User: The target is an SH3 domain-containing protein from Acidocella aminolytica, possibly just one domain of it: MVNCQVVADHDRSYEAPIFGTVGDVVKIVRREDDEPGWMWCEHSASGLAGWVPEAFLEREDEHSAATLRRNYSAMELTVVVGQSLMMFETVAGWTWCASAEGDAGWVPNHKLATS
The starting binder is a nanobody: QVQLQESGGGLVAAGGSLRLSCAASGNTLNIYIMGWYRQAPGKERELVASIISDEFTKYADSVKGRFTISRDNAKNTVYLAMASLKPEDTAVYYCAASEDPIFGWGAPTGKGVDYWGQGTQVTVSS

Predicted structure:
Amino acid sequence: MVNCQVVADHDRSYEAPIFGTVGDVVKIVRREDDEPGWMWCEHSASGLAGWVPEAFLEREDEHSAATLRRNYSAMELTVVVGQSLMMFETVAGWTWCASAEGDAGWVPNHKLATS
Amino acid sequence: QVQLQESGGGLVAAGGSLRLSCAASGNTLNIYIMGWYRQAPGKERELVASIISDEFTKYADSVKGRFTISRDNAKNTVYLAMASLKPEDTAVYYCAASEDPIFGWGAPTGKGVDYWGQGTQVTVSS
């Protein structure tokens, strides 16, 4: 856990993206072209879709079916310049952050600066 | 596995103070969030305070300005300093810990809490 400051605004891309817990079944629909390491997935039980890090997926060879290796939410955190956040985990160019207002979500690394 | 042990509860007169402690033991490396919940008879468990660090704390509105949460990372211990206690603060107070930064922060009813203590009774007499 590391404190950081927001250095550029970020607006969340999706209001109701995929989330789930370890072992949940998802379908891999496609790979992200411009940001390596992200897969567009659909949650089999809920039907929610969103970007999931390939590293958080357990899959059988080249099949499209996979399971989550861990609890996950694709929610992005909407933030403004100068806001202080707590950084938790970084994956494929994004960091899961918490705000003092009780919200949490992914923020692109280039929008964050550590002290 | 993580175990949580509360202490510091008891009977106190209205206007008085208490300090609760909760020590975490076991595999504590990934405990990101700690906090206190309370449950009065016939009521649902509710968030009192939670902490990631001194800069990231959250309080229920009913306790703001009277209660202070703090954390000693070297001792894996969280504290709740309670001042200006009121009879409506009477409840069983539960220590909570979460390894889940995804669902564990800002959880008013304790969804996303991974570990609970046994609870310590706080009784505030008028």
Where do they meet?

Advisor: The site spans target strands carrying Met86, Phe88, Trp96 and Ala98, and loops carrying Met1, Phe19, Asn71 and Glu101. The binder reaches it with all three CDR loops. Numbering is sequential along each chain, without an antibody scheme. Every structure and binding effect here is a computed prediction, not a measurement. Each round swaps binder residues in the best design so far, called the reference.

User: Is I52Y predicted to reduce the binder's affinity?

Advisor: Yes, sharply. The binder's Ile52, in CDR2, rests against the target's Met1, Met86 and Phe88. With tyrosine, the binder has no reliable placement, so its new contacts are unknown. The ring may be too bulky for this hydrophobic patch.

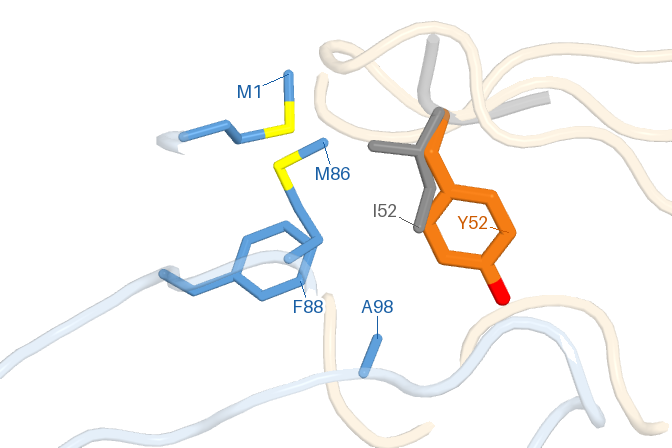
I52Y overlaid on the earlier pose near Met1, Met86 and Phe88, with the old side chain gray, the new one orange and target residues blue. Each close-up shows one of several predicted models, with close polar atoms joined by dashes; only those that persist from model to model count as bonds in the text.

User: Say whether F103I hurts or helps predicted binding.

Advisor: It hurts. The binder's Phe103, in CDR3, lies against the target's Phe19 and Asn71, while the variant's position is uncertain. Isoleucine is also hydrophobic, so the flat aromatic face is probably what is missed.

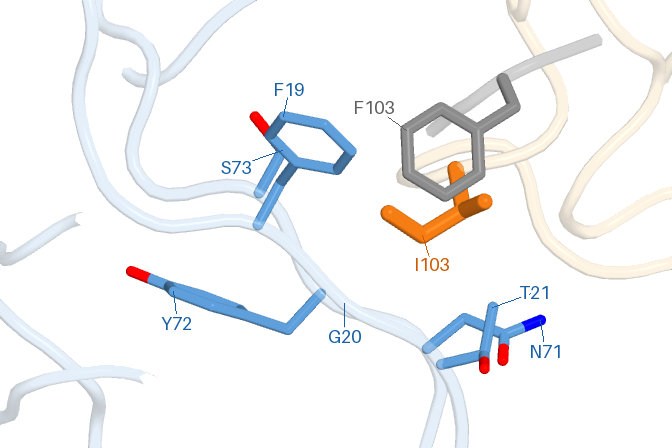
F103I beside the target's Phe19, Asn71 and Tyr72.

User: Are Y32D, F56I, P101I and I102L together an improvement or a regression?

Advisor: A large predicted regression. In the reference, the binder's Tyr32, in CDR1, touches the target's Met1 and Phe88, and its Phe56 covers the target's Leu85, Met86, Ser99 and Ala100. Binder residues 101 and 102 both meet the target's Trp96. The variant finds no dependable fit. Losing two rings may be costly, but no swap can be singled out.

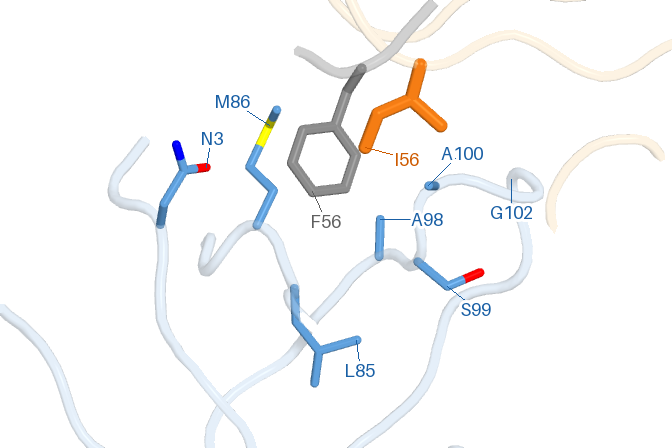
F56I near the target's Leu85, Met86, Ser99 and Ala100.

User: What about Y32R, K58Q, P101L and G106E? Worth it?

Advisor: Probably not; binding is predicted to fall steeply. The binder's Tyr32 and Pro101 both lean on the target's Phe88, whereas its Lys58 and Gly106 only graze the target's Gly102. No clear arrangement emerges afterward. A charge beside the target's Phe88 could be unwelcome, though any of these swaps might be responsible.

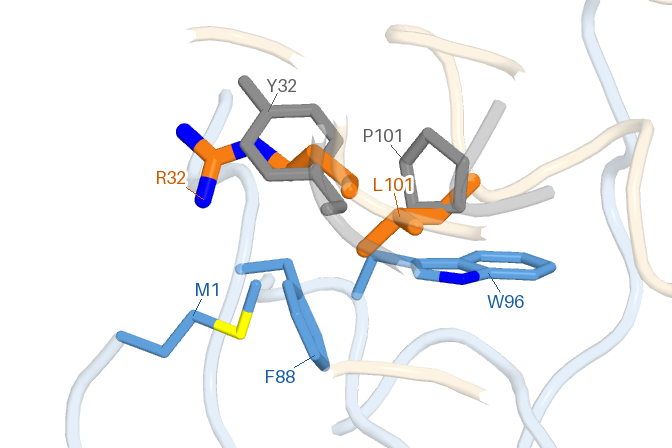
P101L and Y32R with the target's Met1, Phe88 and Trp96.

User: What's the binding outcome of Y32L, D100R, I102T and F103I?

Advisor: A large predicted reduction, with the docking unresolved. The swaps remove the binder's rings at 32 and 103, replace the Asp100 that hydrogen-bonds to the target's Asn71, and shrink the side chain against the target's Tyr72, Ser73 and Trp96. F103I is unfavorable alone, but the others' shares are unknown.

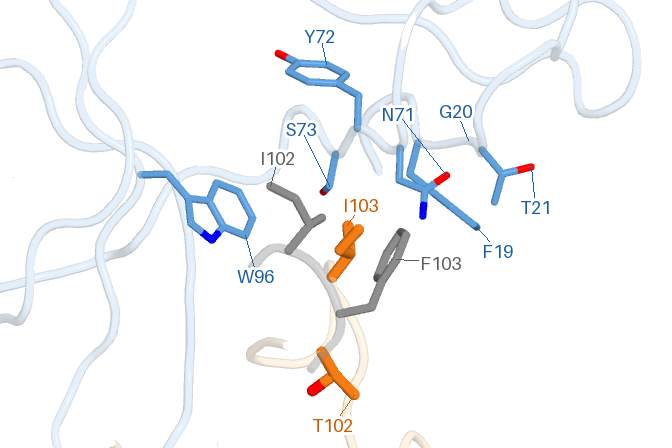
F103I and I102T near the target's Phe19, Asn71, Tyr72 and Trp96.

User: Does I52E lower the expected affinity?

Advisor: Yes, a great deal, and the complex becomes uncertain. Glutamate would put a carboxylate against the target's Met1, Met86 and Phe88, which likely offer little to replace the water it must shed. The starting design remains the reference.

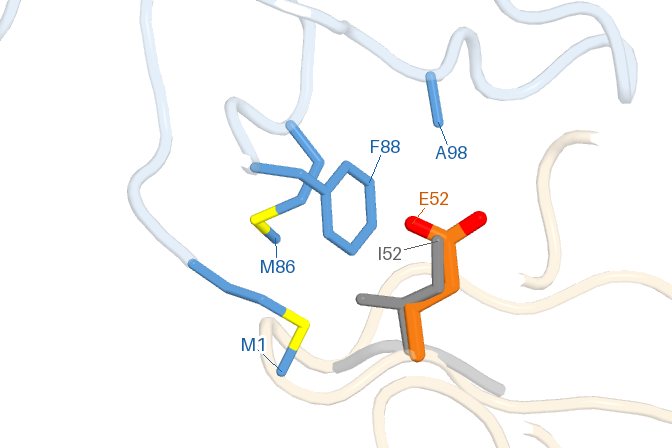
I52E overlaid on the earlier pose, by the target's Met1, Met86 and Phe88.

User: Does I102T alone hurt or help?

Advisor: It helps predicted binding and becomes the reference. The binder's Ile102 touches the target's Tyr72, Ser73 and Trp96; threonine sits against Asn71 and Tyr72 instead. A smaller, partly polar side chain may suit that polar loop better.

Other contacts shift too. The binder's Ser53 reaches the target's Met1, its Phe103 gains the target's Ser73, and its Trp105 moves from the target's Ala98 to Ala100. The binder's Asp100 loses its hydrogen bond to the target's Asn71.

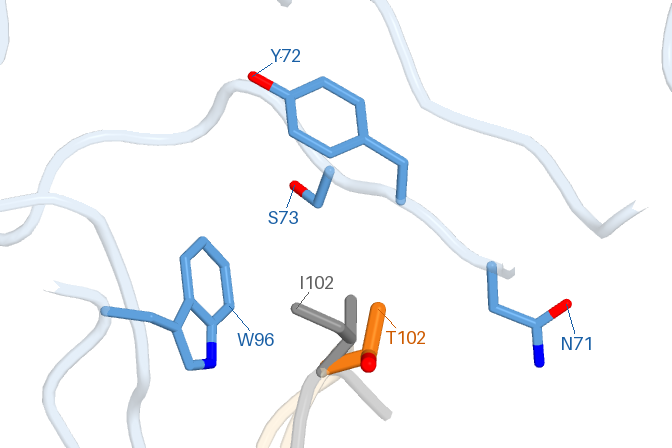
I102T among the target's Asn71, Tyr72, Ser73 and Trp96.

User: Is K58R an improvement or a regression over this reference?

Advisor: A large predicted regression. The binder's Lys58, in CDR2, only brushes the target's Glu101 and Gly102, and the arginine variant cannot be placed reliably. The charge is preserved, and such light contacts don't explain the drop.

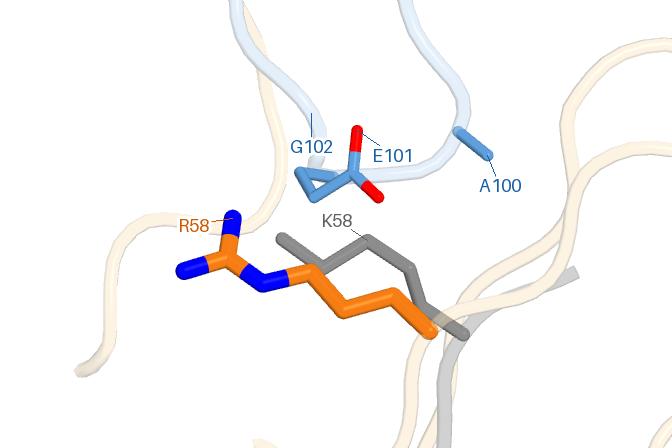
K58R beside the target's Ala100, Glu101 and Gly102.

User: Would I52L, S53F, T102I and F103M be worth making together?

Advisor: Probably not; a big loss of binding is expected. In the reference, the binder's Ile52 meets the target's Phe88, and its Ser53 meets the target's Met1. The other swaps undo the helpful threonine and remove the ring beside the target's Phe19. Either could contribute, but the variant has no trustworthy structure to show it.

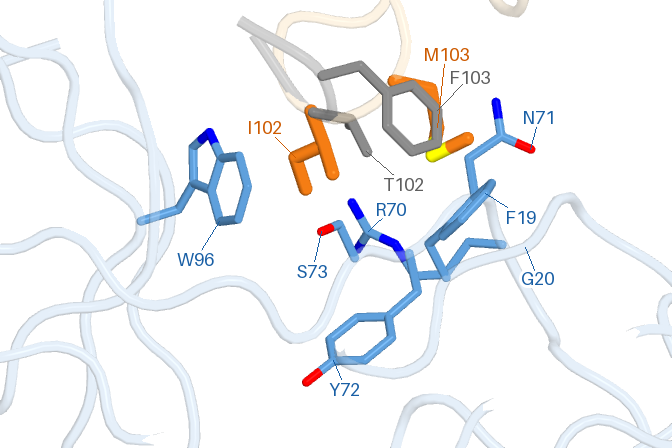
T102I and F103M near the target's Phe19, Asn71, Tyr72 and Ser73.

User: What does G104K do to binding?

Advisor: It brings a large predicted reduction and leaves the fit undefined. The binder's Gly104, in CDR3, skims the target's Gly102, Asp103 and Ala104. Lysine might seem a partner for that aspartate, but the loop probably needs glycine's small size or backbone freedom.

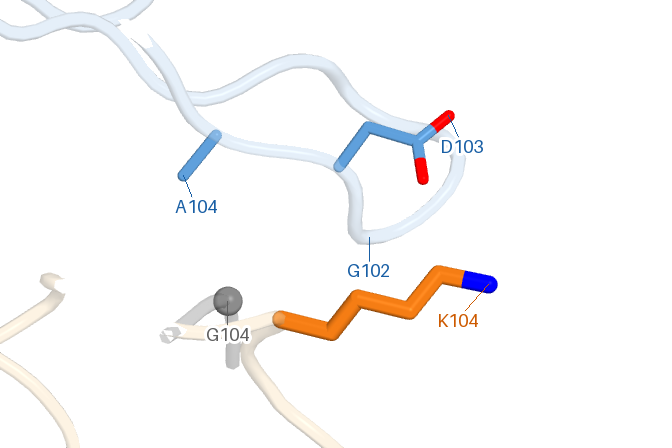
G104K next to the target's Gly102, Asp103 and Ala104.

User: With Thr102 in the binder, does I52Y reduce affinity?

Advisor: Yes, the predicted loss is again large. Here the binder's Ile52 rests only on the target's Phe88, yet tyrosine still yields no credible placement. The same result in two backgrounds suggests that the ring fits poorly.

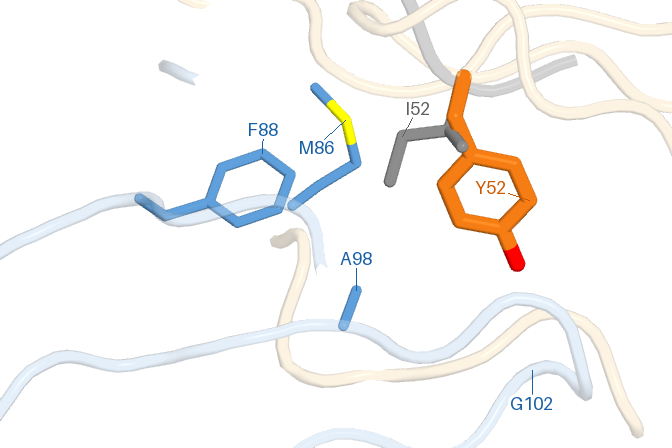
I52Y overlaid on the earlier pose, near the target's Met86, Phe88 and Ala98.

User: Say whether I52L by itself hurts or helps.

Advisor: It helps, by the prediction, and is carried forward. Where isoleucine touches the target's Phe88, leucine also reaches Met1 and Met86, although the binder's Ser53 lets go of that Met1. Branching farther from the backbone may fill the patch better without adding bulk or charge. Its earlier appearance in a losing combination hid this benefit.

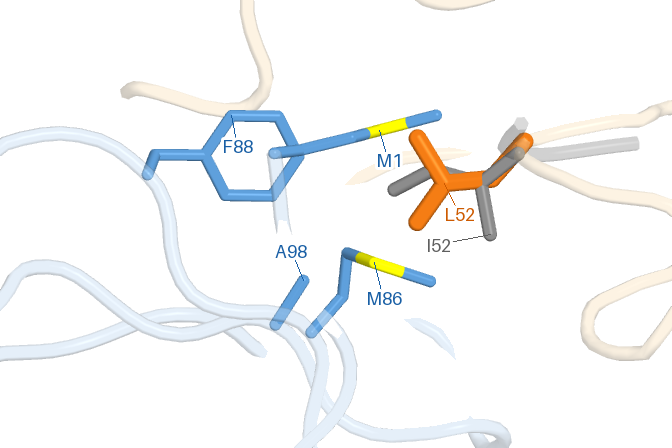
I52L with the target's Met1, Met86 and Phe88.

User: Do K58S, P101L, F103M and G104R make an improvement or a regression?

Advisor: A severe predicted regression, with no settled complex. The binder's Lys58 now hydrogen-bonds to the backbone of the target's Glu101, which serine may be too short to reach. The set also alters the binder's contact with the target's Phe88, removes its ring at 103 and fills in its glycine at 104. These effects can't be separated.

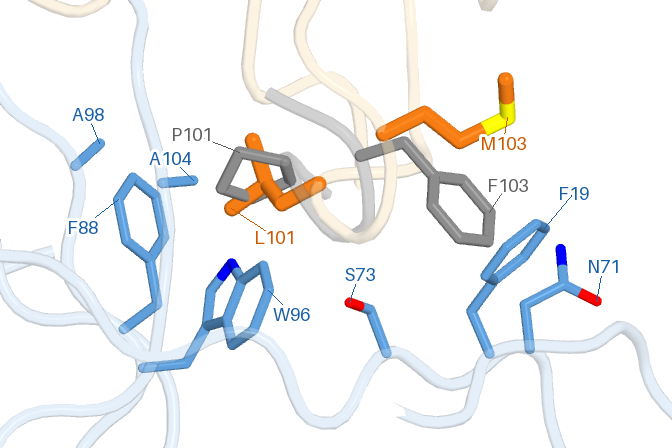
P101L and F103M near the target's Phe19, Asn71, Phe88 and Trp96.

User: Is P101V worth it?

Advisor: Probably, yes. A gain in binding is predicted, making this the reference. Like proline, valine lies on the target's Phe88 and forms a backbone hydrogen bond to its Trp96. The binder's Asp100 regains its bond to the target's Asn71, while its Phe103 loses touch with the target's Tyr72. Removing proline's constraint may let CDR3 settle better.

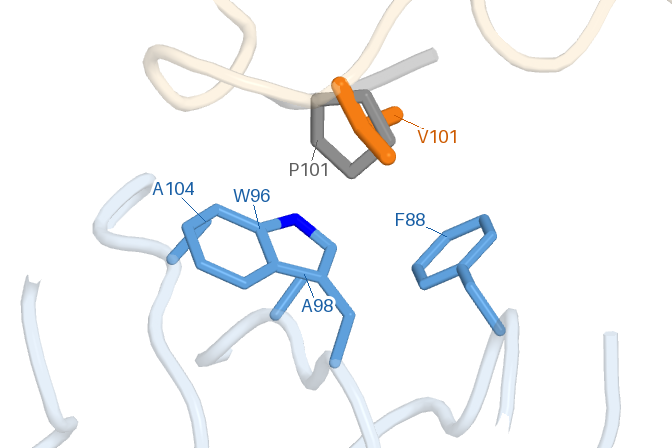
P101V by the target's Phe88, Trp96 and Ala98.

User: What's the outcome for W105E?

Advisor: A large reduction in predicted binding. The binder's Trp105, in CDR3, lies on the target's Ala100 and Gly102 and hydrogen-bonds to the backbone of its Ser99. A backbone-to-backbone bond also links it to that Gly102. The variant's position is unclear, but glutamate lacks both the broad ring and its NH donor, which probably matters here.

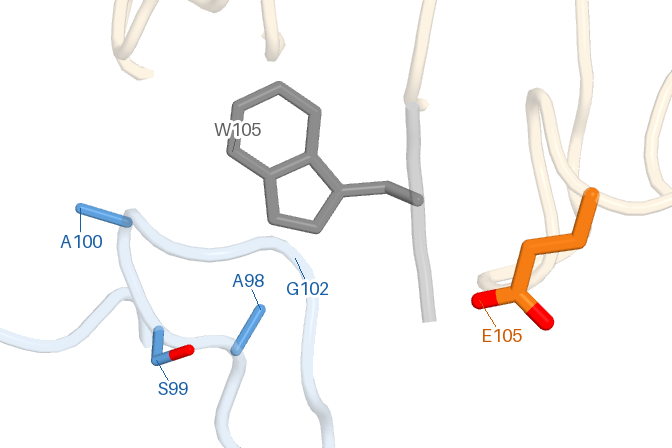
W105E overlaid on the earlier pose, beside the target's Ser99, Ala100 and Gly102.

User: Does D100E reduce the binder's affinity?

Advisor: Yes, the modelled drop is steep, and no firm docking remains. The binder's Asp100 hydrogen-bonds to the target's Asn71. Glutamate keeps the charge but is longer, so geometry may be the problem. That bond is absent from some earlier references, so losing it may not be the whole explanation.

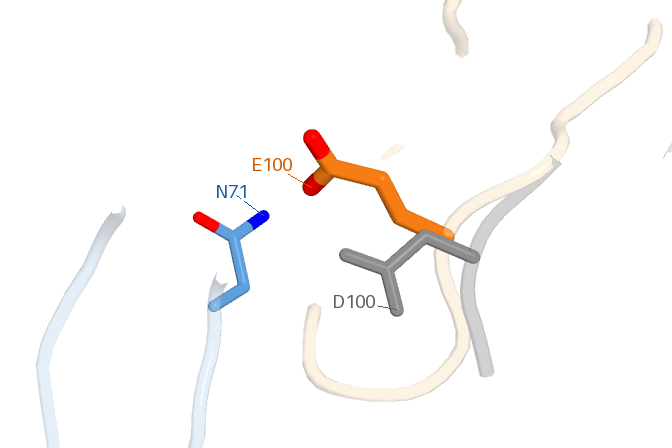
D100E overlaid on the earlier pose, with the target's Asn71.

User: Does D54E hurt or help?

Advisor: Neither; predicted binding is about the same. Binder position 54, in CDR2, makes no lasting contact with the target as either residue, so the extra length probably has little to affect. The reference keeps aspartate.

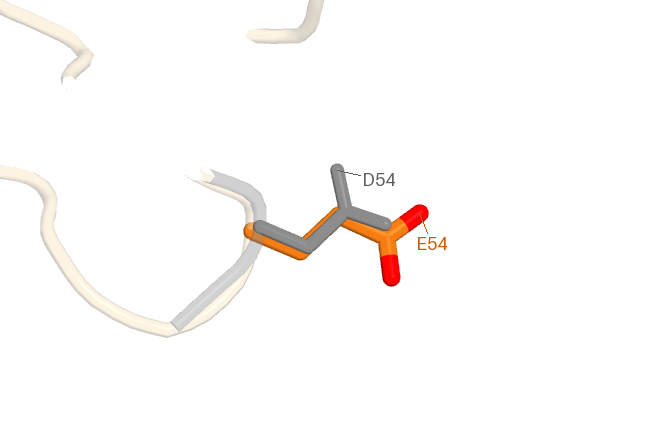
D54E, with no target residue close enough to be drawn.

User: Are D54E, K58R, E99N and V101I together an improvement or a regression?

Advisor: A predicted improvement, and all four are kept. The binder's Ile101 retains valine's contact with the target's Phe88 and backbone bond to Trp96, and adds Ala98. The binder's Arg58 lies against the target's Glu101 and Gly102, without lysine's hydrogen bond. Binder positions 54 and 99 have no persistent target contact before or after.

Fuller hydrophobic packing is a plausible cause, but no swap can take the credit alone. K58R is strongly unfavorable by itself in an earlier reference, so its effect seems to depend on context.

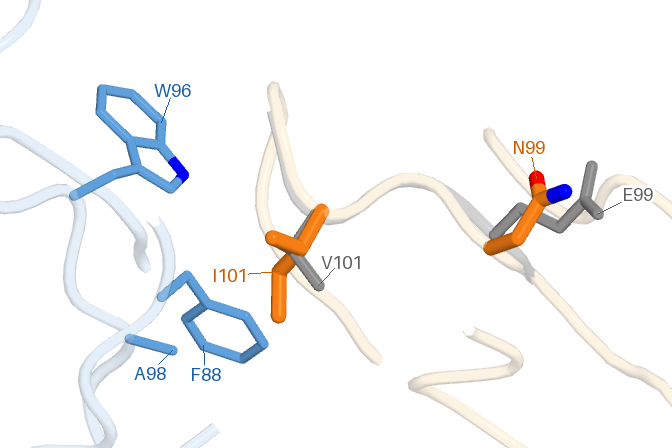
V101I and E99N, with the target's Phe88, Trp96 and Ala98.

User: Which design is best overall?

Advisor: That last variant, predicted to bind far better than the start, with a confidently modelled interface. It carries I52L, D54E, K58R, E99N, P101I and I102T: QVQLQESGGGLVAAGGSLRLSCAASGNTLNIYIMGWYRQAPGKERELVASILSEEFTRYADSVKGRFTISRDNAKNTVYLAMASLKPEDTAVYYCAASNDITFGWGAPTGKGVDYWGQGTQVTVSS

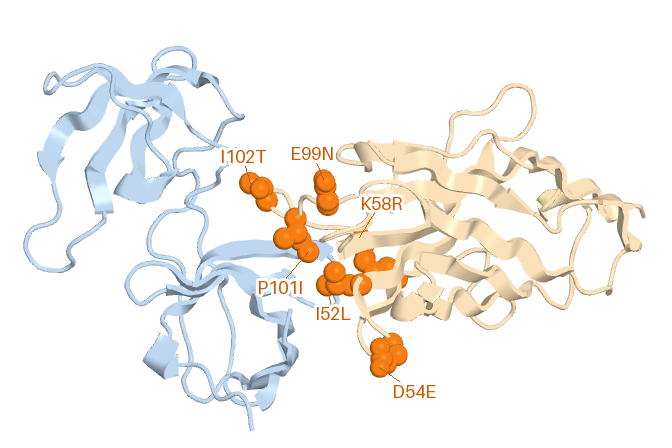
The final complex, with the target pale blue, the binder pale orange and side chains that differ from the start as orange spheres.

User: What does this target want from a binder?

Advisor: The predictions favor aliphatic side chains around the target's Phe88. At binder position 52, leucine does best, also reaching the target's Met1 and Met86. At binder position 101, valine beats proline and isoleucine appears in the best design, each keeping the backbone bond to the target's Trp96.

Toward the target's Asn71 and Tyr72, they favor the binder's short Asp100 and small, polar Thr102. They also favor keeping its Phe103 against the target's Phe19, its Trp105 along the target's Ser99 to Gly102, and its Gly104 between those rings. The binder's Tyr32 and Phe56 add aromatic contacts but change only in losing combinations, so their importance is less certain. Its Glu55 hydrogen-bonds to the target's Asn3 in the final design but is untested.

The predictions argue against tyrosine or glutamate at binder position 52, glutamate at 100 or 105, isoleucine at 103 and lysine at 104. Arginine at 58 needs checking in each background, since even a swap that preserves charge can upset this modelled interface.